Student: The target is a bacterial plasmid stabilization system protein: MKLLVDPEALVEARNAAFYEDSQPGLGKAFLASVEVATEEIVRHPLMWRRIKGRFRRYLIPRFPYGLIYAIHENTIYVAAVMHLKRKPGYWIARTRRSLS

The starting antibody Fv, its heavy (HC) and light (LC) chains each numbered sequentially, is: VH: EVQLVESGGGLVQPGGSLRLSCAASGLTVSDYFMRWVRQAPGKGLEWVSLINSRGDIYYADSVKGRFIISRHNSKNILYLQMNSLRAEDTAVYFCARSNLLGGIDVWGQGTAVTVSA VL: DIQLTQSPSFLSASVGDRVTITCRASQGVDDALAWYQQKPGRAPKLLIYAADNLQSGVPSRFSGSGSGTVFTLTISSLQPEDFATYYCQQSLSAPSTFGQGTKLEIK

This is the structural model for those sequences.
């Protein structure tokens, strides 16, 4: 399957990495964990349980974030890099707008 | 205001070629999962081809190797080049857009293709 | 490919009736199931997406339910404009297959 990442999810990942980088090296470690997570999701897209509708959550080890993704027509769509304190579902509106 | 308008249908002989066009307004075709769906006379809907926002392309087995989906981003047009046409390709061809939740929410009016000697 | 089988293929009903159309997938499709209405000579119209989400502008008498392999479209009280052909479609994997259709006619 191929990976499609929402632009807002990329922004969330960069913002999280910037915040984590307040301790040297944690921003880089966070982005590395996100990269590993996307590779695992591509290999095993159905392994993680649904949390809302078709969306599934991969919990990022050691960081308070989850990758929110769904499978759509052989594409793995990453809708959000969600901080675990946020209410699930805020990313659903992203599926109705253009991807630039 | 979102609109898809197909053109290029017609009568063609078996083995012939035809190119369908889908002009989009109120949406940018490169931002969406764009597709062709066909419907033979008196029959159901059949998925034909998909080009997603990444540019990944998929075909139904029945058309693979004969049909080519493409888009022209600056003209905002989706194309379907149909080669080696067969009688079973006779259908109305719809251009369509889906959201990422899987609904095809915008359809064109369709353009008719008849493959007949 | 994921096959979708609709039941019934043909349905005769009266205005005011409640009708139920079932779509069965050959394998699980999560909630990646949509329903369409099509009238003769027209393009299909989206009714329900993601199994149970009503498309904007669609009357509330239409509803969807189900997940995995079995899905249902319900029309709670038929109106004259509801006589049409109905299709389900899965969008988990390409090809995004359609059911064979259910023709709903006036009794």
């Amino acid at each position: 399957m191929k990976l499609l990442v929402d632009p807002e999810a990329l922004v969330e990942a960069r913002n999280a990495a910037f915040y984590e980088d307040s301790q040297p090296g944690l921003g880089k470690a966070f982005l590395a964990s996100v990269e590993v997570a996307t590779e695992e999701i591509v290999r095993h897209p159905l392994m993680w349980r649904r949390i809302k509708g078709r969306f599934r959550r991969y919990l990022i080890p050691r960081f308070p974030y989850g990758l929110i993704y769904a499978i759509h027509e052989n594409t793995i769509y990453v809708a959000a890099v969600m901080h675990l304190k946020r209410k699930p579902g805020y990313w659903i509106a992203r599926t109705r707008r253009s991807l630039s | 205001e979102v609109q898809l308008v197909e053109s290029g249908g017609g009568l063609v002989q078996p083995g012939g070629s035809l190119r369908l066009s889908c002009a989009a307004s109120g949406l940018t075709v490169s931002d969406y999962f764009m597709r062709w769906v066909r419907q033979a006379p008196g029959k159901g809907l059949e998925w034909v081809s998909l080009i997603n926002s990444r540019g990944d392309i998929y075909y139904a087995d029945s058309v693979k190797g004969r049909f080519i989906i493409s888009r022209h981003n600056s003209k905002n047009i989706l194309y379907l080049q149909m080669n080696s046409l067969r009688a079973e390709d006779t259908a109305v061809y719809f251009c369509a857009r889906s959201n990422l939740l899987g609904g095809i929410d915008v359809w064109g009016q369709g353009t008719a293709v008849t493959v007949s000697a | 490919d994921i096959q979708l089988t609709q039941s019934p293929s043909f349905l005769s009903a009266s205005v005011g009736d409640r009708v139920t159309i079932t779509c069965r997938a050959s394998q699980g499709v999560d909630d990646a199931l949509a329903w369409y209405q099509q009238k003769p000579g027209r393009a299909p119209k989206l009714l329900i997406y993601a199994a149970d989400n009503l498309q904007s502008g669609v009357p509330s008498r239409f509803s969807g339910s189900g997940s995995g392999t079995v899905f249902t479209l319900t029309i709670s009280s038929l109106q004259p404009e509801d006589f049409a052909t109905y299709y389900c479609q899965q969008s988990l994997s390409a090809p995004s297959t359609f059911g064979q259709g259910t023709k709903l006619e006036i009794k």

Tutor: Every structure, gain, loss and neutral effect here is a computational estimate, not a measurement.

Student: What does LC Y49Q do? This framework tyrosine has no steady target contact.

Tutor: It is predicted to be damaging, and the complex cannot be modelled reliably. The contacts don't explain why. The starting design remains the parent.

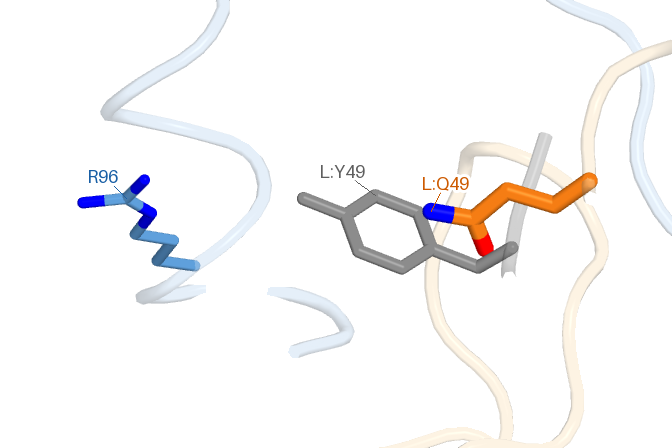
LC Y49Q near target R96, with the old side chain gray, the new one orange and target residues blue. Only one of the repeated predictions is pictured each time, with dashes for its possible hydrogen bonds; the discussion ignores those that don't recur across predictions.

Student: What about HC N99E + LC A94I? HC N99, in CDR-H3, grazes target H72 and T95; the backbone of LC A94, in CDR-L3, hydrogen-bonds to target N74.

Tutor: The pair is superior by the score and becomes the parent. LC I94 keeps that bond and packs against target E73 and N74, while HC E99 stays marginal. HC L101 also gains a backbone bond to target H72. Fuller packing may help, but neither replacement can be credited alone.

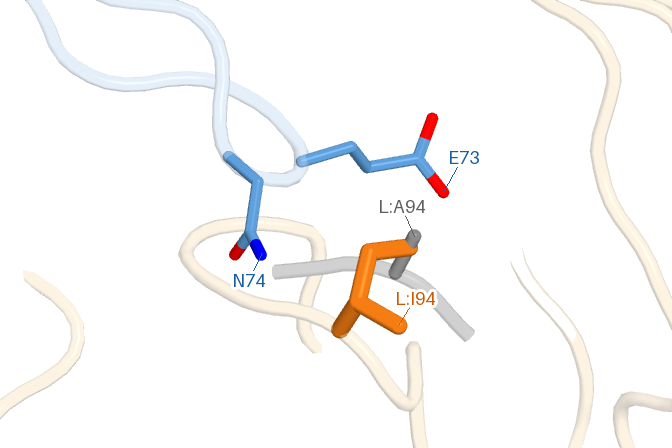
LC A94I with target E73 and N74.

Student: And HC L101F + LC S96T? HC L101 rests against target R54, F55, A70, H72 and T95, with that backbone bond. LC S96 hydrogen-bonds to target E73.

Tutor: This step is inferior by the score. The phenylalanine reaches target Y77 but loses F55 and the H72 bond; the threonine merely packs against E73. Either lost bond could matter.

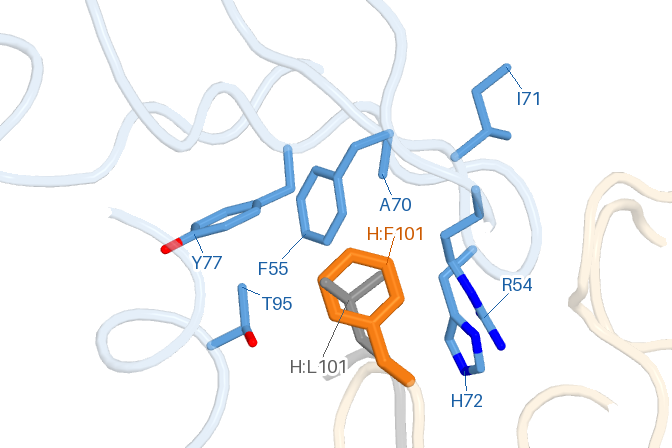
HC L101F with target R54, F55, A70, H72, Y77 and T95.

Student: HC Y58, in CDR-H2, lies against target N74. How does HC Y58F fare?

Tutor: The replacement is predicted to be damaging. The ring still meets N74, so the hydroxyl may suit these polar surroundings, though no specific bond explains the loss.

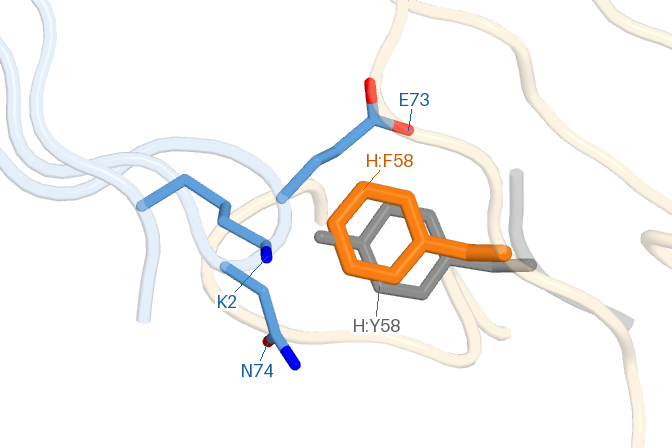
HC Y58F with target K2, E73 and N74.

Student: What about HC S98K, where the CDR-H3 serine only brushes target H72 and E73?

Tutor: By the score, it is inferior. The lysine packs against H72 but brings positive charge near target R54, and backbone bonds to target H72 and N74 disappear elsewhere. Repulsion and crowding are plausible causes.

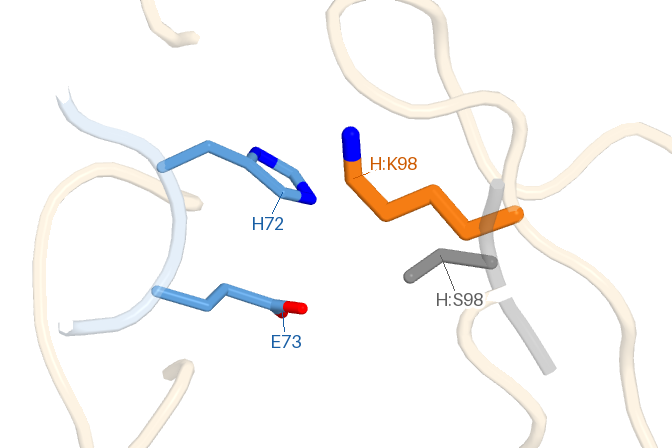
HC S98K with target H72 and E73.

Student: And LC N53T? This CDR-L2 asparagine makes no lasting target contact.

Tutor: It is predicted to be tolerated, scoring about level, and the parent stays. Threonine makes no lasting contact either, which probably explains the indifference.

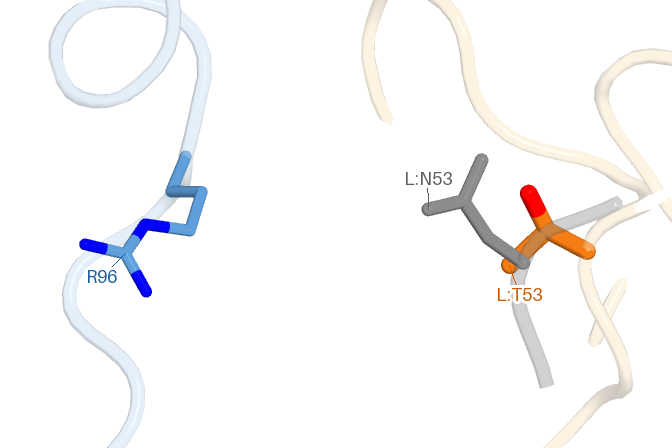
LC N53T near target R96.

Student: HC D56, in CDR-H2, sits against target K2. What happens with HC D56L?

Tutor: The prediction is that it is damaging. Leucine still touches K2, but HC L101 loses its bond to target H72. An acid probably complements the lysine better than a neutral side chain does.

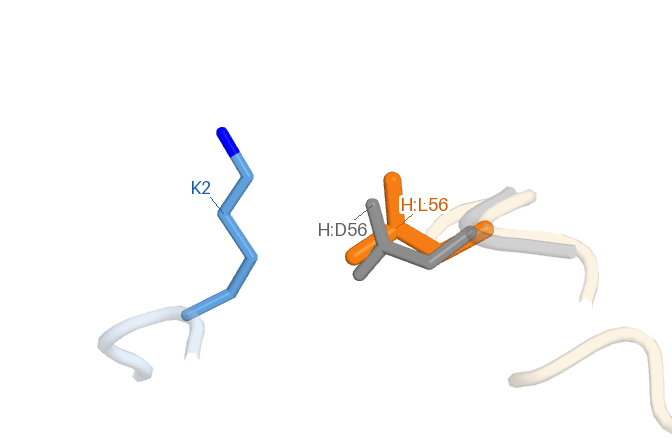
HC D56L with target K2.

Student: What of LC A50S, at a CDR-L2 position with no stable target contact?

Tutor: It is predicted to be advantageous and is carried forward. The serine packs against target R54, which HC L101 stops packing against. Target R50 gains a salt bridge from LC D31 and a hydrogen bond from LC S67. A small polar group may help the light chain settle against these arginines.

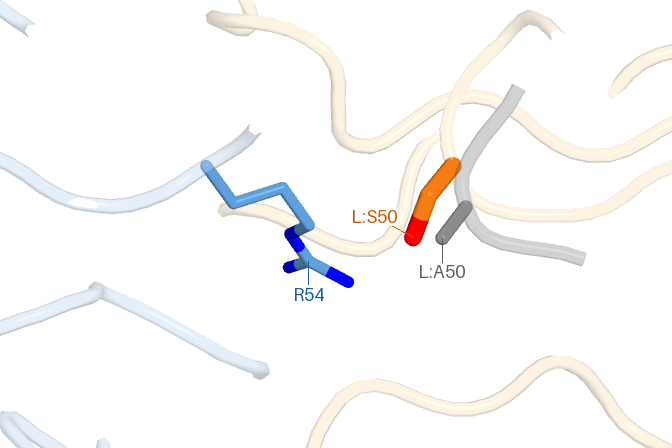
LC A50S with target R54.

Student: How about HC F33G? That CDR-H1 ring leans on target H72 and E73.

Tutor: The glycine is superior by the score, giving a new parent. It only skims target S100, but HC R54 trades a bond to the target L3 backbone for one to T75, and HC L101 packs against target R54 again. Removing bulk may let neighboring loops seat better.

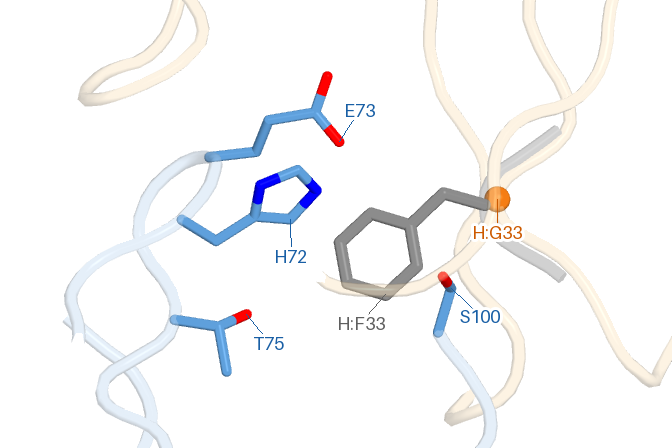
HC F33G with target H72, E73, T75 and S100.

Student: And HC Y32W + HC N52K? Both old residues graze target S100, and HC N52 also grazes target T75.

Tutor: Together they are predicted to be damaging. The tryptophan meets target S98, and the lysine hydrogen-bonds to target T75 and the E73 backbone. However, HC R54 loses its T75 bond, HC Y58 leaves target N74, and HC L100 leaves target H72. The new contacts seem to displace more useful ones.

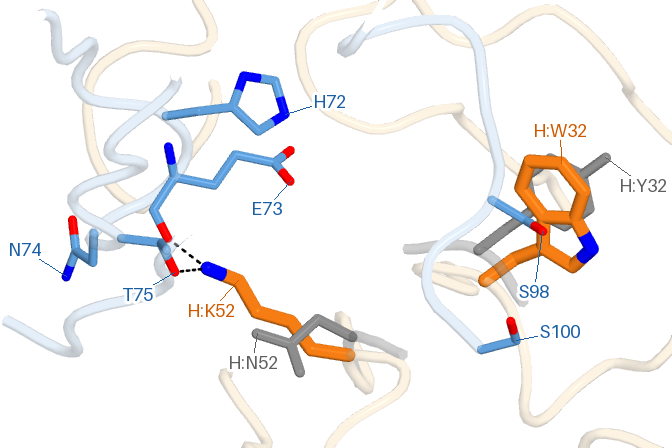
HC Y32W + HC N52K with target H72, E73, N74, T75, S98 and S100.

Student: What about HC L101F alone? The leucine has its earlier packing partners, and its backbone now bonds to both target R54 and H72.

Tutor: Alone, it is inferior by the score. The ring again exchanges target F55 for Y77, and both backbone bonds vanish. Leucine's branched shape apparently fits this partly hydrophobic site while leaving the backbone placed to bond.

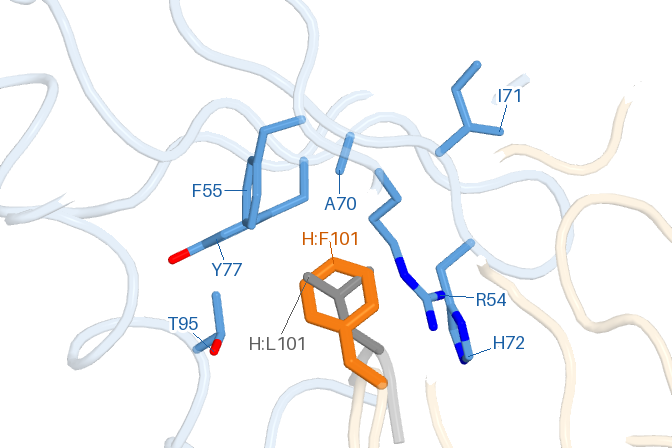
HC L101F with target R54, F55, A70, H72, Y77 and T95.

Student: And HC D31I + HC D56Q? HC D31, in CDR-H1, brushes target L99 and S100; HC D56 contacts target K2.

Tutor: This pair is predicted to be damaging. The isoleucine only skims L99, and the glutamine stays against K2. Losing the charge beside that lysine could hurt, as with HC D56L, but the two effects aren't separable.

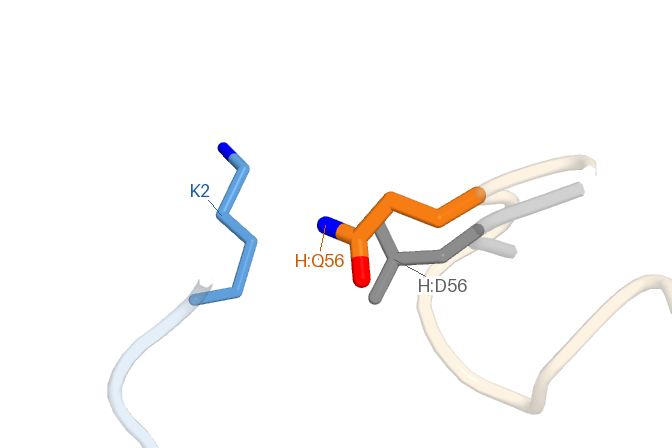
HC D56Q with target K2.

Student: What about HC D31S + HC L100Y? Beyond the aspartate's faint contacts, HC L100 in CDR-H3 packs against target H72, Y77, L99 and S100, with a backbone bond to S100.

Tutor: The result is inferior by the score. The serine has no steady contact, the tyrosine loses L99 and the S100 bond, and HC L101 loses its H72 bond. The ring may fit poorly, though the serine could contribute.

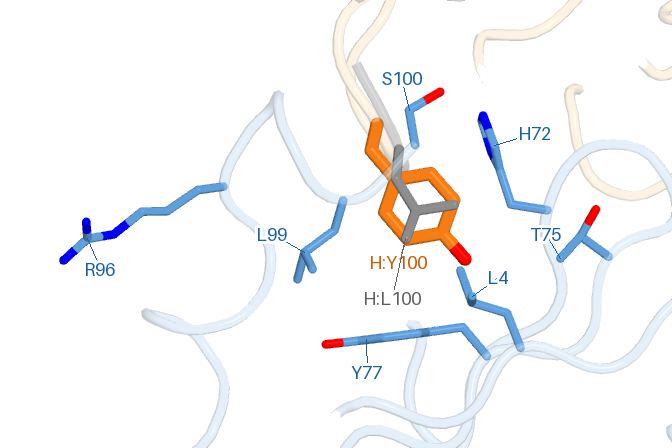
HC L100Y with target H72, Y77, L99 and S100.

Student: And HC L100F + HC G102L, changing that same leucine and a glycine that grazes target H72?

Tutor: They are predicted to be damaging. The phenylalanine gains target T75 but gives up S100, HC L102 adds no real contact, and LC S96 loses its bond to target E73. Extra bulk in CDR-H3 may shift the fit.

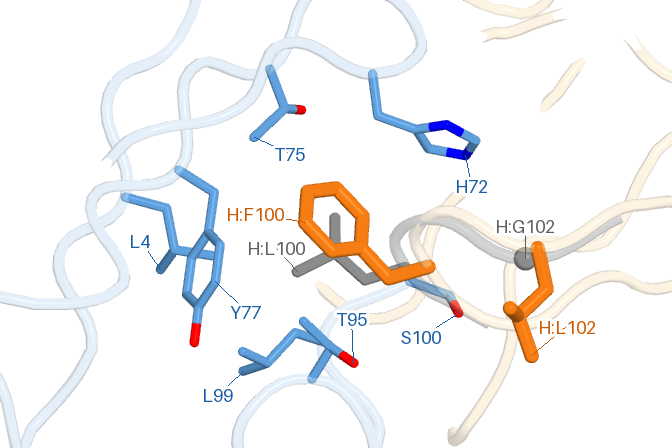
HC L100F + HC G102L with target H72, T75, Y77, L99 and S100.

Student: How does HC G33T + HC Y58F do? The glycine skims target S100, and the tyrosine rests on target N74.

Tutor: It is far inferior by the score. The threonine brushes target E73 and the phenylalanine keeps N74, but HC L100 leaves target H72, and HC L101 loses target A70 and its H72 bond. HC Y58F already hurt alone; refilling HC position 33 may compound that.

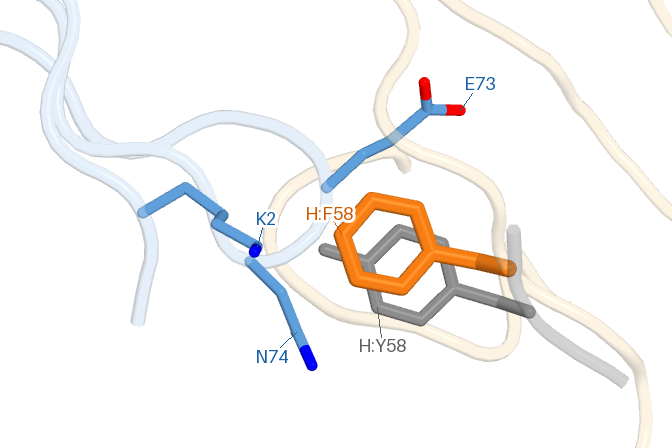
HC Y58F with target K2, E73 and N74.

Student: What about HC Y58V + LC D30T? The tyrosine meets target N74, while LC D30, in CDR-L1, packs against target R50 and salt-bridges target R56.

Tutor: These are predicted to be severely damaging. The valine loses N74, the threonine only grazes target L46, R50 and R56, and HC L101 loses both backbone bonds. A shorter side chain and a missing charge probably weaken separate parts of the interface.

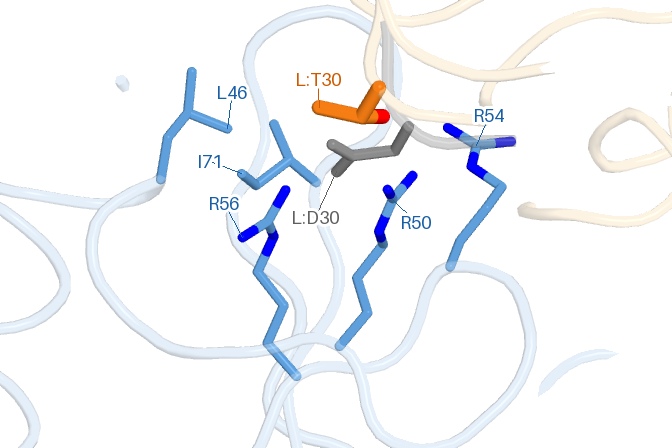
LC D30T with target L46, R50 and R56.

Student: And LC L92G? This CDR-L3 leucine packs against target I71 and bonds backbone to backbone with target E73 and N74.

Tutor: By the score it is far inferior, with no trustworthy model of the complex. Glycine removes the hydrophobic side chain and may leave the backbone too flexible to hold those bonds.

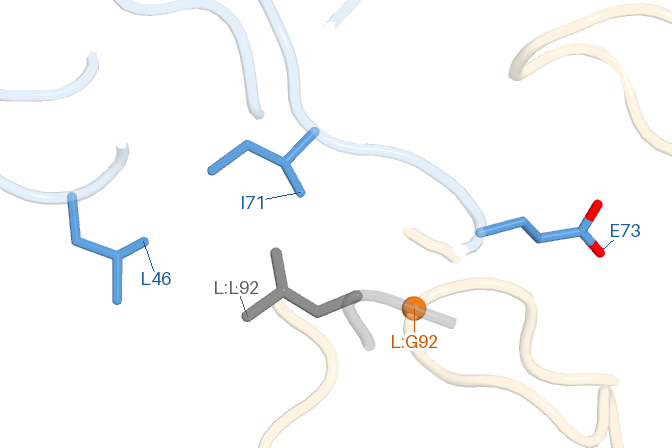
LC L92G with target L46, I71 and E73.

Student: Which design comes out best?

Tutor: The one carrying HC F33G + HC N99E + LC A50S + LC A94I, far superior to the start by the score, with a confidently predicted interface: VH: EVQLVESGGGLVQPGGSLRLSCAASGLTVSDYGMRWVRQAPGKGLEWVSLINSRGDIYYADSVKGRFIISRHNSKNILYLQMNSLRAEDTAVYFCARSELLGGIDVWGQGTAVTVSA VL: DIQLTQSPSFLSASVGDRVTITCRASQGVDDALAWYQQKPGRAPKLLIYSADNLQSGVPSRFSGSGSGTVFTLTISSLQPEDFATYYCQQSLSIPSTFGQGTKLEIK

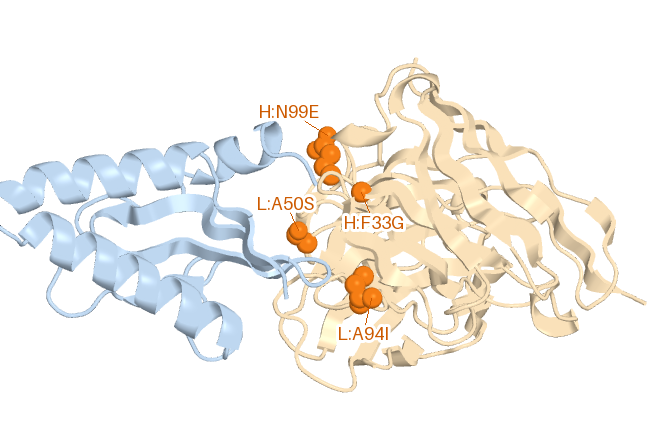
The final complex, target pale blue and binder pale orange, with side chains that differ from the start as orange spheres.

Student: So what does this target want from a binder?

Tutor: The predictions favor a close fit around target I71 to N74. LC L92 supplies hydrophobic packing and backbone bonds, LC I94 adds packing, and target E73 takes a salt bridge from HC R35 and a hydrogen bond from LC S96. They favor leucines at HC 100 and 101, against target H72, Y77 and F55, and tyrosine at HC 58, beside target N74.

The target's basic residues appear to suit acids at LC 30, LC 31 and HC 56, and a small polar serine at LC 50. At HC 33, glycine does best of those tried.

The predictions argue against aromatic rings replacing the CDR-H3 leucines, positive charge near target R54, and stripping the side chain from LC L92. They also favor keeping LC Y49, even though it makes no steady target contact.